The binder covered a largely helical surface on an anti-sigma factor antagonist from Bacillota, where leucines and methionines mix with glycines, serines and a few arginines.

Target sequence: MLKTEFKNNILTAYIDGEIDHDSAAEIRTKIDAAVQTNKPKLLCLDFSKVSFMDSSGIGLVMGRYRQMKLVGGALRVINIPDRLYRLFEMSGLESLGVLR

Starting minibinder, 72 residues: SKRKEKNSFRFLIKAAKAVSNPDAYRGLIDLLIDLVRNADAVSPEWKAEFKKLEGDGEAYIEKAEKFLEENP

In silico complex, binder last:
């Protein structure tokens, strides 16, 4: 389940539930549509309610990072539950400065 | 650390091979590329070889596997 909020040029996507091969594609499609409509300067992906994530979630984040970079905006990933932080560390994604 | 860098490469290679979603695949490959470009564990000579393959995800993975095999 995905909820979005656009305020002050910040688009926040609240991801709820599991991120796997199937749901990642649906989440990507909804986020990309909201970015196209609102043209935010900052996209925040809120992970506070993500119950499970496999490596497709890392790909999802990276894809949004590149899309925002192409349009001159920024990406941040926020509220990562402790149980998921290991996956972000293993991927090396934090080296891009997006985990705030 | 160089050990953590190589472990991230191993993770991303395994992850890229496991995903069926094309956008997730491309995202994982692009992350691997960015990490290799900036890795202390990867010599300038190896970085030059990797750079030639950035447009070909499968070839890039094969090169990364060879790098890890030769630099355990």
């Amino acid at each position: 389940m995905l909820k979005t909020e656009f305020k002050n040029n910040i688009l926040t996507a609240y991801i709820d539930g599991e991120i796997d091969h199937d749901s990642a594609a649906e989440i990507r499609t909804k986020i990309d549509a909201a970015v196209q409509t609102n043209k935010p300067k900052l996209l925040c992906l809120d992970f506070s309610k993500v119950s499970f994530m496999d490596s497709s979630g890392i790909g999802l984040v990276m894809g949004r990072y590149r899309q925002m970079k192409l349009v001159g905006g920024a990406l941040r990933v926020i509220n990562i539950p402790d149980r998921l932080y290991r996956l972000f560390e293993m991927s090396g994604l934090e080296s891009l400065g997006v985990l705030r | 650390s160089k050990r953590k860098e190589k472990n991230s490469f191993r993770f991303l290679i395994k992850a890229a091979k496991a995903v069926s979603n094309p956008d997730a695949y491309r995202g994982l490959i692009d992350l691997l590329i960015d990490l290799v470009r900036n890795a202390d564990a990867v010599s300038p000579e190896w970085k030059a070889e990797f750079k030639k393959l950035e447009g070909d995800g499968e070839a890039y993975i094969e090169k990364a596997e060879k790098f890890l095999e030769e630099n355990p």

Two binder helices and the loop between them faced this surface. Each variant made one change to the parent sequence, meaning the best binder up to that point, and was compared with it. All structures and outcomes here were computed rather than measured.

## Variant 1: position 24

The first change was A to D at position 24, in the binder's second helix, where alanine rested against target S56. The variant ranked far higher and became the parent sequence. The binder shifted, and D24 formed salt bridges with target R28 and R64 while touching G59. Pairing an acid with two arginines probably drove the gain, though the shift also brought binder F11 against target S55 and I58.

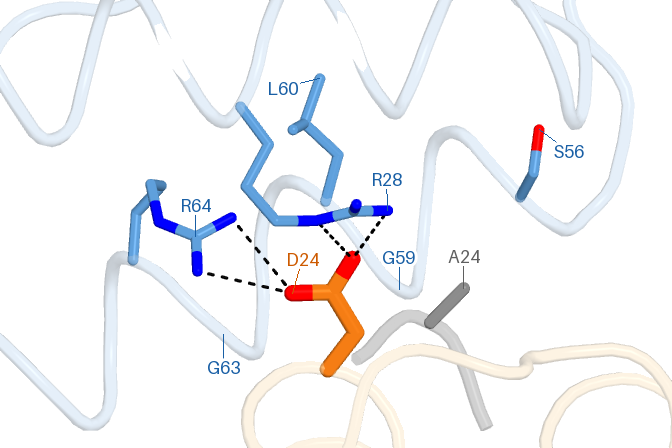
A to D at position 24, with the old side chain gray, the new one orange, and target residues including R28, S56 and R64 blue. Throughout, dashed lines are the polar contacts of just the one model drawn; a bond that most other predictions lack is treated as absent in the text.

## Variant 2: position 34

Farther along that helix, D to H at position 34 replaced an aspartate that only grazed target S95 and L96. The calculation favored it, and H34 joined D24 in the parent sequence. Histidine hydrogen-bonded to the side chain and backbone of target S95 and leaned on L96, apparently filling out a loose contact. Binder K4 also gained a salt bridge with target E89.

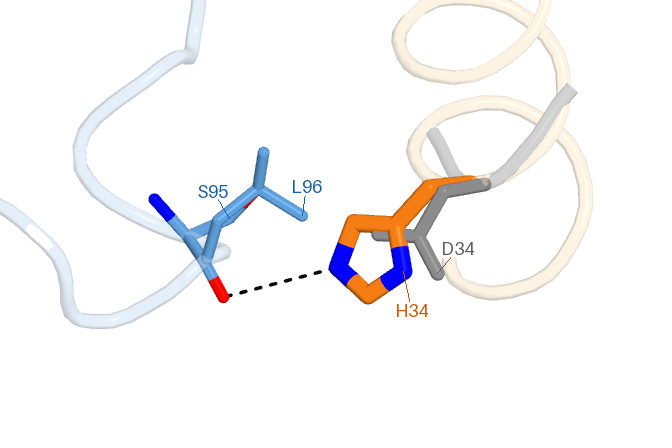
D to H at position 34, beside target S95 and L96.

## Variant 3: position 27

G to W at position 27 put the largest side chain where glycine had lightly brushed target M62 and R66. By the model, this variant was far less likely to bind. Tryptophan touched target G59, M62, G63 and R66, but binder F11 lost target S55 and I58. The ring may have wedged apart surfaces that needed to lie close.

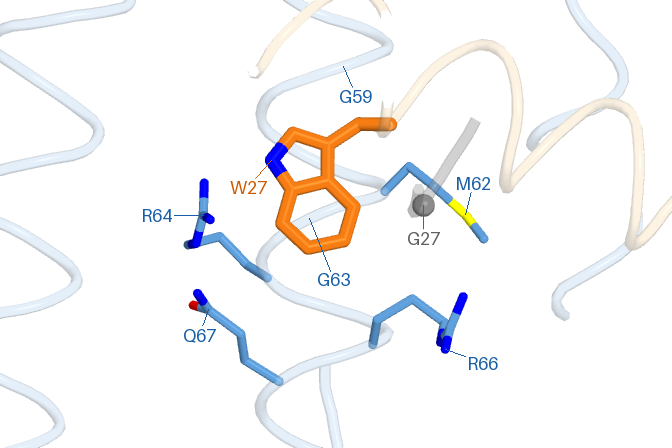
G to W at position 27, with target G59, M62, G63 and R66.

## Variant 4: position 12

In the first helix, L to P at position 12 replaced a leucine lying against target S91. The result ranked far lower. Proline still touched that serine, but binder S8 lost its hydrogen bond to target M90, and binder K4 its salt bridge. Lacking a backbone amide hydrogen, proline probably distorted the helix carrying both.

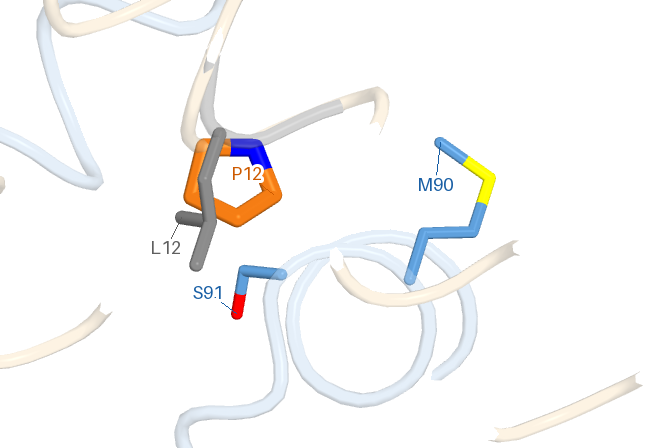
L to P at position 12, near target M90 and S91.

## Variant 5: position 31

Binder L31 nestled among target M62, L93 and L96. Changing L to F at position 31 was strongly disfavored by the calculation. Phenylalanine kept those partners and added G92, while binder K4 and L12 lost contacts. A rigid, larger ring may have fitted this hydrophobic patch only by displacing the first helix.

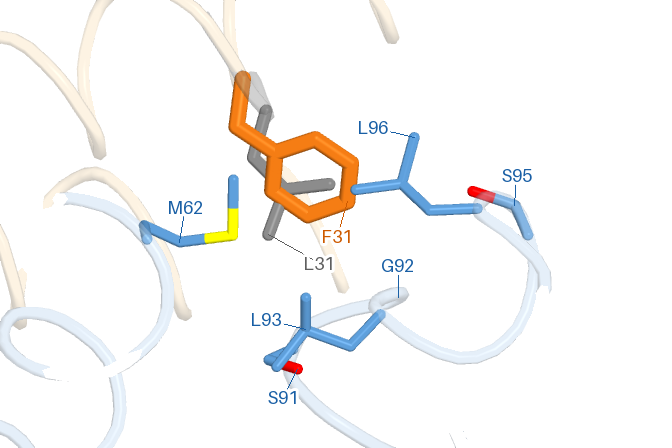
L to F at position 31, among target M62, G92, L93 and L96.

## Variant 6: position 11

F to Y at position 11 added a hydroxyl to a ring that touched target S55, I58, L87, M90 and S91. The ranking was about the same, and the parent sequence stayed. Tyrosine retained all those partners except L87, suggesting that the shared aromatic ring did most of the work.

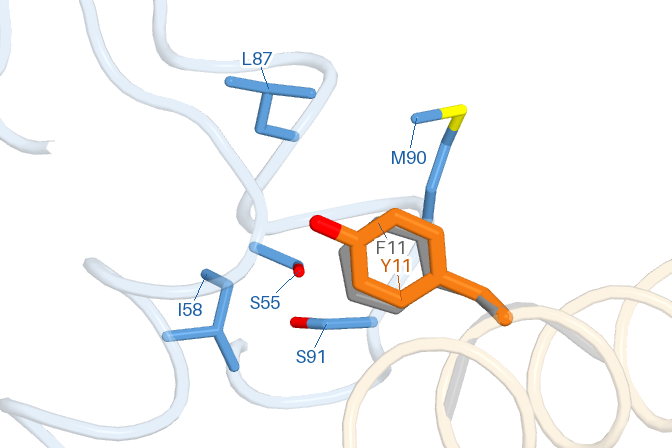
F to Y at position 11, with target S55, I58, L87, M90 and S91.

## Variant 7: position 20

In the binder's loop, S to D at position 20 replaced a serine with no consistent target contact. The variant ranked far below the parent sequence. The model could not place it reliably, so contacts offered no explanation. Serine may have helped shape the loop.

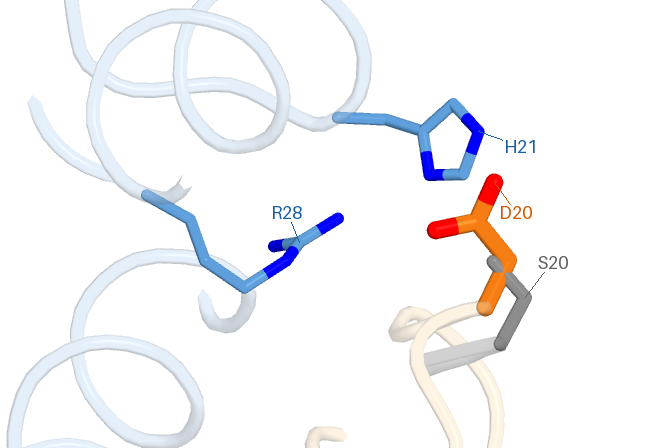
S to D at position 20, with target H21 and R28.

## Variant 8: position 11

F to I at position 11 exchanged the ring spanning target S55, I58, L87, M90 and S91 for a smaller, branched side chain. This one ranked lower. Isoleucine reached only M90 and S91. Since tyrosine had been tolerated, the position seemed to need an aromatic ring's reach as well as hydrophobic character.

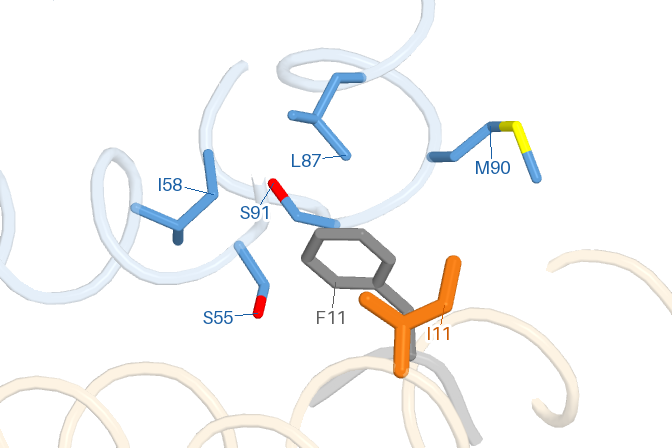
F to I at position 11, with target S55, I58, L87, M90 and S91.

## Variant 9: position 8

S to T at position 8 added a methyl group to a serine that hydrogen-bonded to the backbone of target M90. The calculation was essentially indifferent, and serine remained in the parent sequence. Threonine, also small and hydroxyl-bearing, made the same bond, which likely explained the tie.

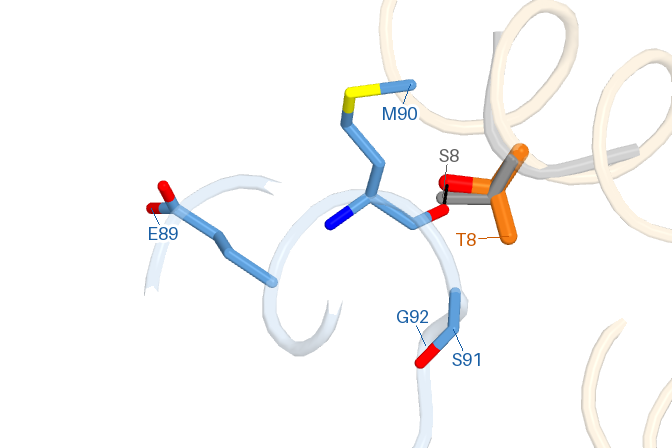
S to T at position 8, alongside target E89, M90, S91 and G92.

## Variant 10: position 31

L to R at position 31 introduced a charge where leucine met target M62, L93 and L96. The model judged binding far less likely. Arginine lost L93, and nearby binder H34 lost part of its hold on target S95 and L96. Burying a charge there was probably costly. Together with phenylalanine's result, this suggested a site sensitive to both shape and polarity.

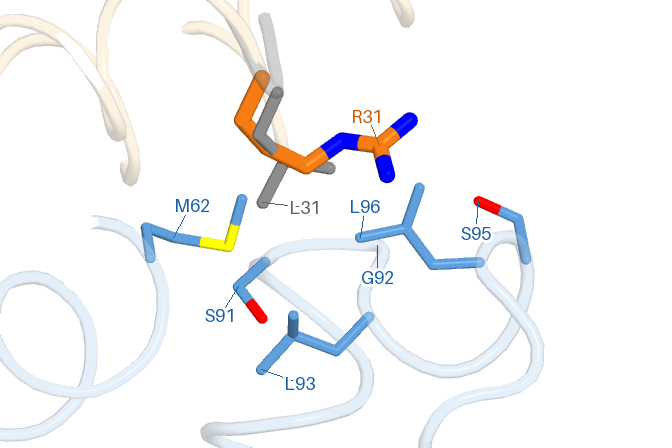
L to R at position 31, among target M62, L93, S95 and L96.

## Variant 11: position 28

Binder L28 lay across target I58, G59 and M62. With the change of L to P at position 28, the design ranked much lower. Proline only skimmed I58 and G59. It likely removed useful hydrophobic packing and strained the second helix at the same time.

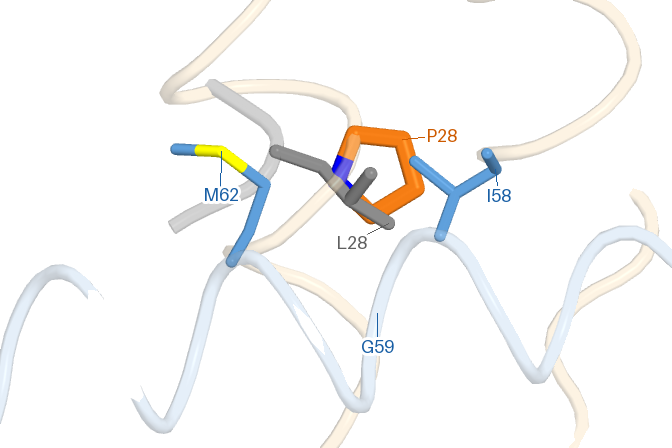
L to P at position 28, facing target I58, G59 and M62.

## Variant 12: position 35

L to D at position 35 swapped a leucine resting on target G92 for a short acid. The calculation heavily disfavored the swap. Aspartate made only glancing contact with target S91, G92 and S95. Leucine probably covered the exposed backbone at that glycine in a way that a charged, water-seeking group could not.

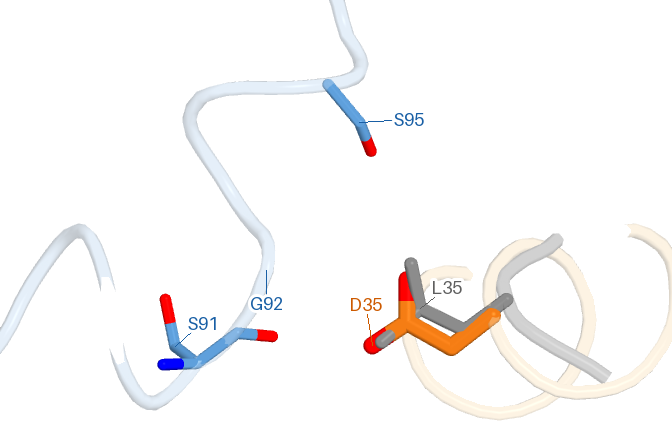
L to D at position 35, near target S91, G92 and S95.

## Variant 13: position 27

G to S at position 27 placed a small polar side chain where glycine had faint contact with target M62 and R66. It ranked far lower. Serine touched target M62 and hydrogen-bonded to the backbone of G63, but binder L28 lost M62 and binder D23 lost its hydrogen bond to target Q67. As with tryptophan, new contacts came at the expense of existing ones, suggesting too little room for a side chain.

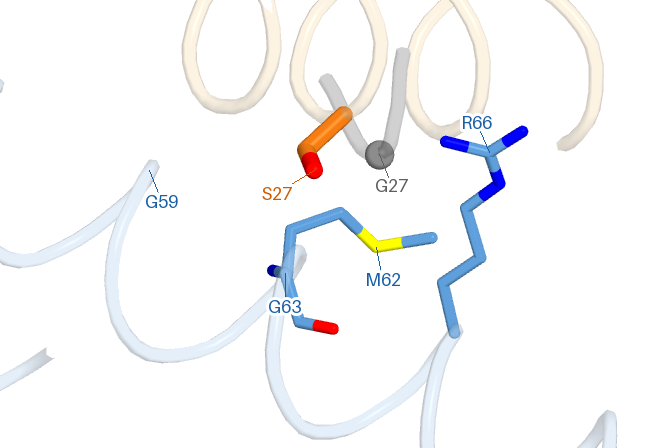
G to S at position 27, with target G59, M62, G63 and R66.

## Variant 14: position 28

L to H at position 28 put a polar ring in place of the leucine covering target I58, G59 and M62. Binding became much less likely, by the model. Histidine instead met target S55, hydrogen-bonding to its backbone, while binder F11 lost S55 and I58. Like proline, it gave up hydrophobic packing, and the new bond apparently could not compensate.

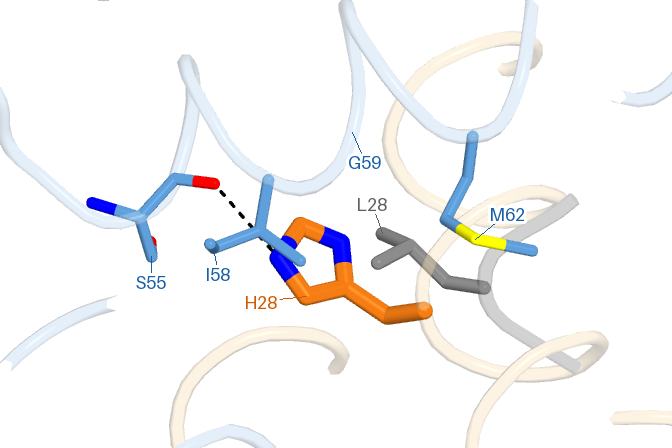
L to H at position 28, with target S55, I58, G59 and M62.

## Variant 15: position 21

N to D at position 21 altered a binder loop residue that leaned against target R28. The variant ranked about level with the parent sequence and was not carried forward. Aspartate kept the contact and added a salt bridge. Binder D24 already paired with that arginine, so another acid perhaps had little to add.

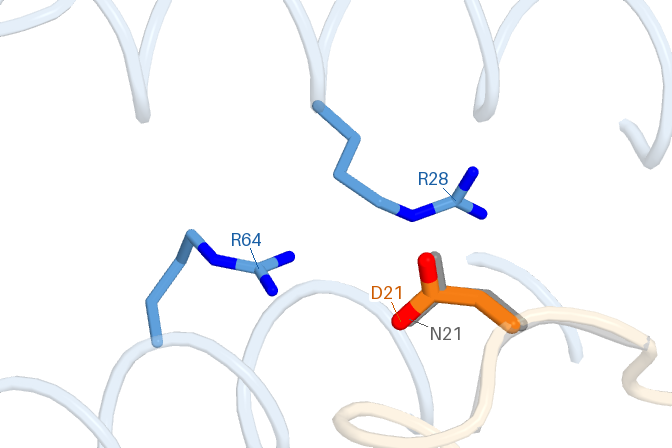
N to D at position 21, with target R28 and R64.

## Variant 16: position 30

D to Y at position 30 replaced an aspartate that, in the parent sequence, only brushed target R66. The calculation disfavored it by a wide margin. No dependable binding arrangement emerged, leaving the cause uncertain. Lost charge attraction and added bulk were both plausible.

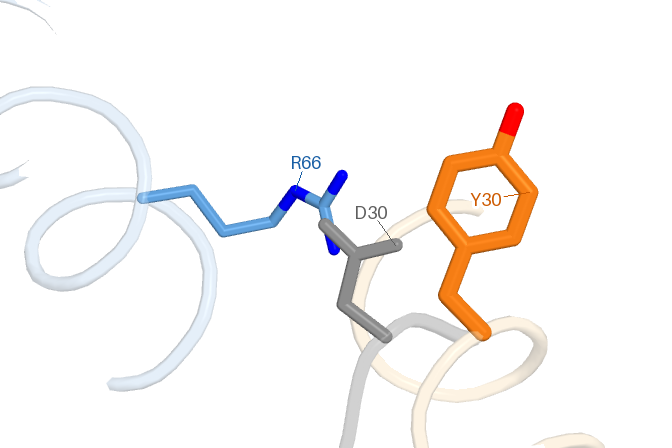
D to Y at position 30, beside target R66.

## What the predictions favored

The best design was variant 2, carrying A to D at position 24 and D to H at position 34. It ranked far above the start, with a confidently predicted interface.

Final sequence: SKRKEKNSFRFLIKAAKAVSNPDDYRGLIDLLIHLVRNADAVSPEWKAEFKKLEGDGEAYIEKAEKFLEENP

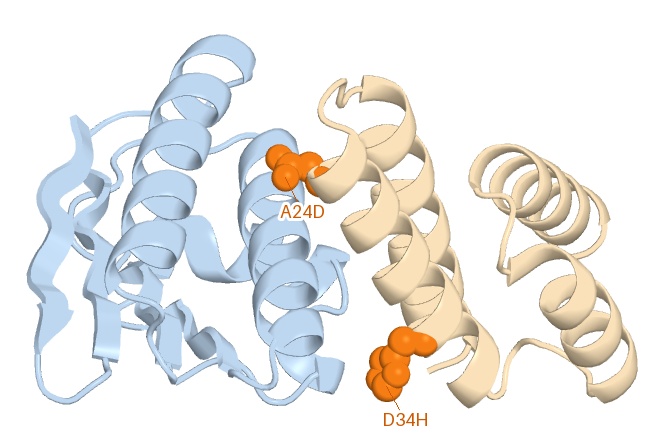
The final complex, with the target pale blue, the binder pale orange, and the side chains that differ from the start as orange spheres.

The predictions favored a closely fitted hydrophobic center. That meant an aromatic ring at binder position 11, reaching from target S55 to M90, and leucines at binder positions 28, 31 and 35 to cover target I58, M62, G92, L93 and L96. Around that center, they favored an acid at position 24 for target R28 and R64, histidine at 34 for target S95, and serine or threonine at 8 for the backbone of target M90.

They also favored keeping binder S20, G27 and D30, despite little direct contact, and even serine was costly at 27. The things to avoid were proline in the contacting helices, a bulky ring or a charge at 31, a smaller branched side chain at 11, and polar replacements for the leucines at 28 and 35.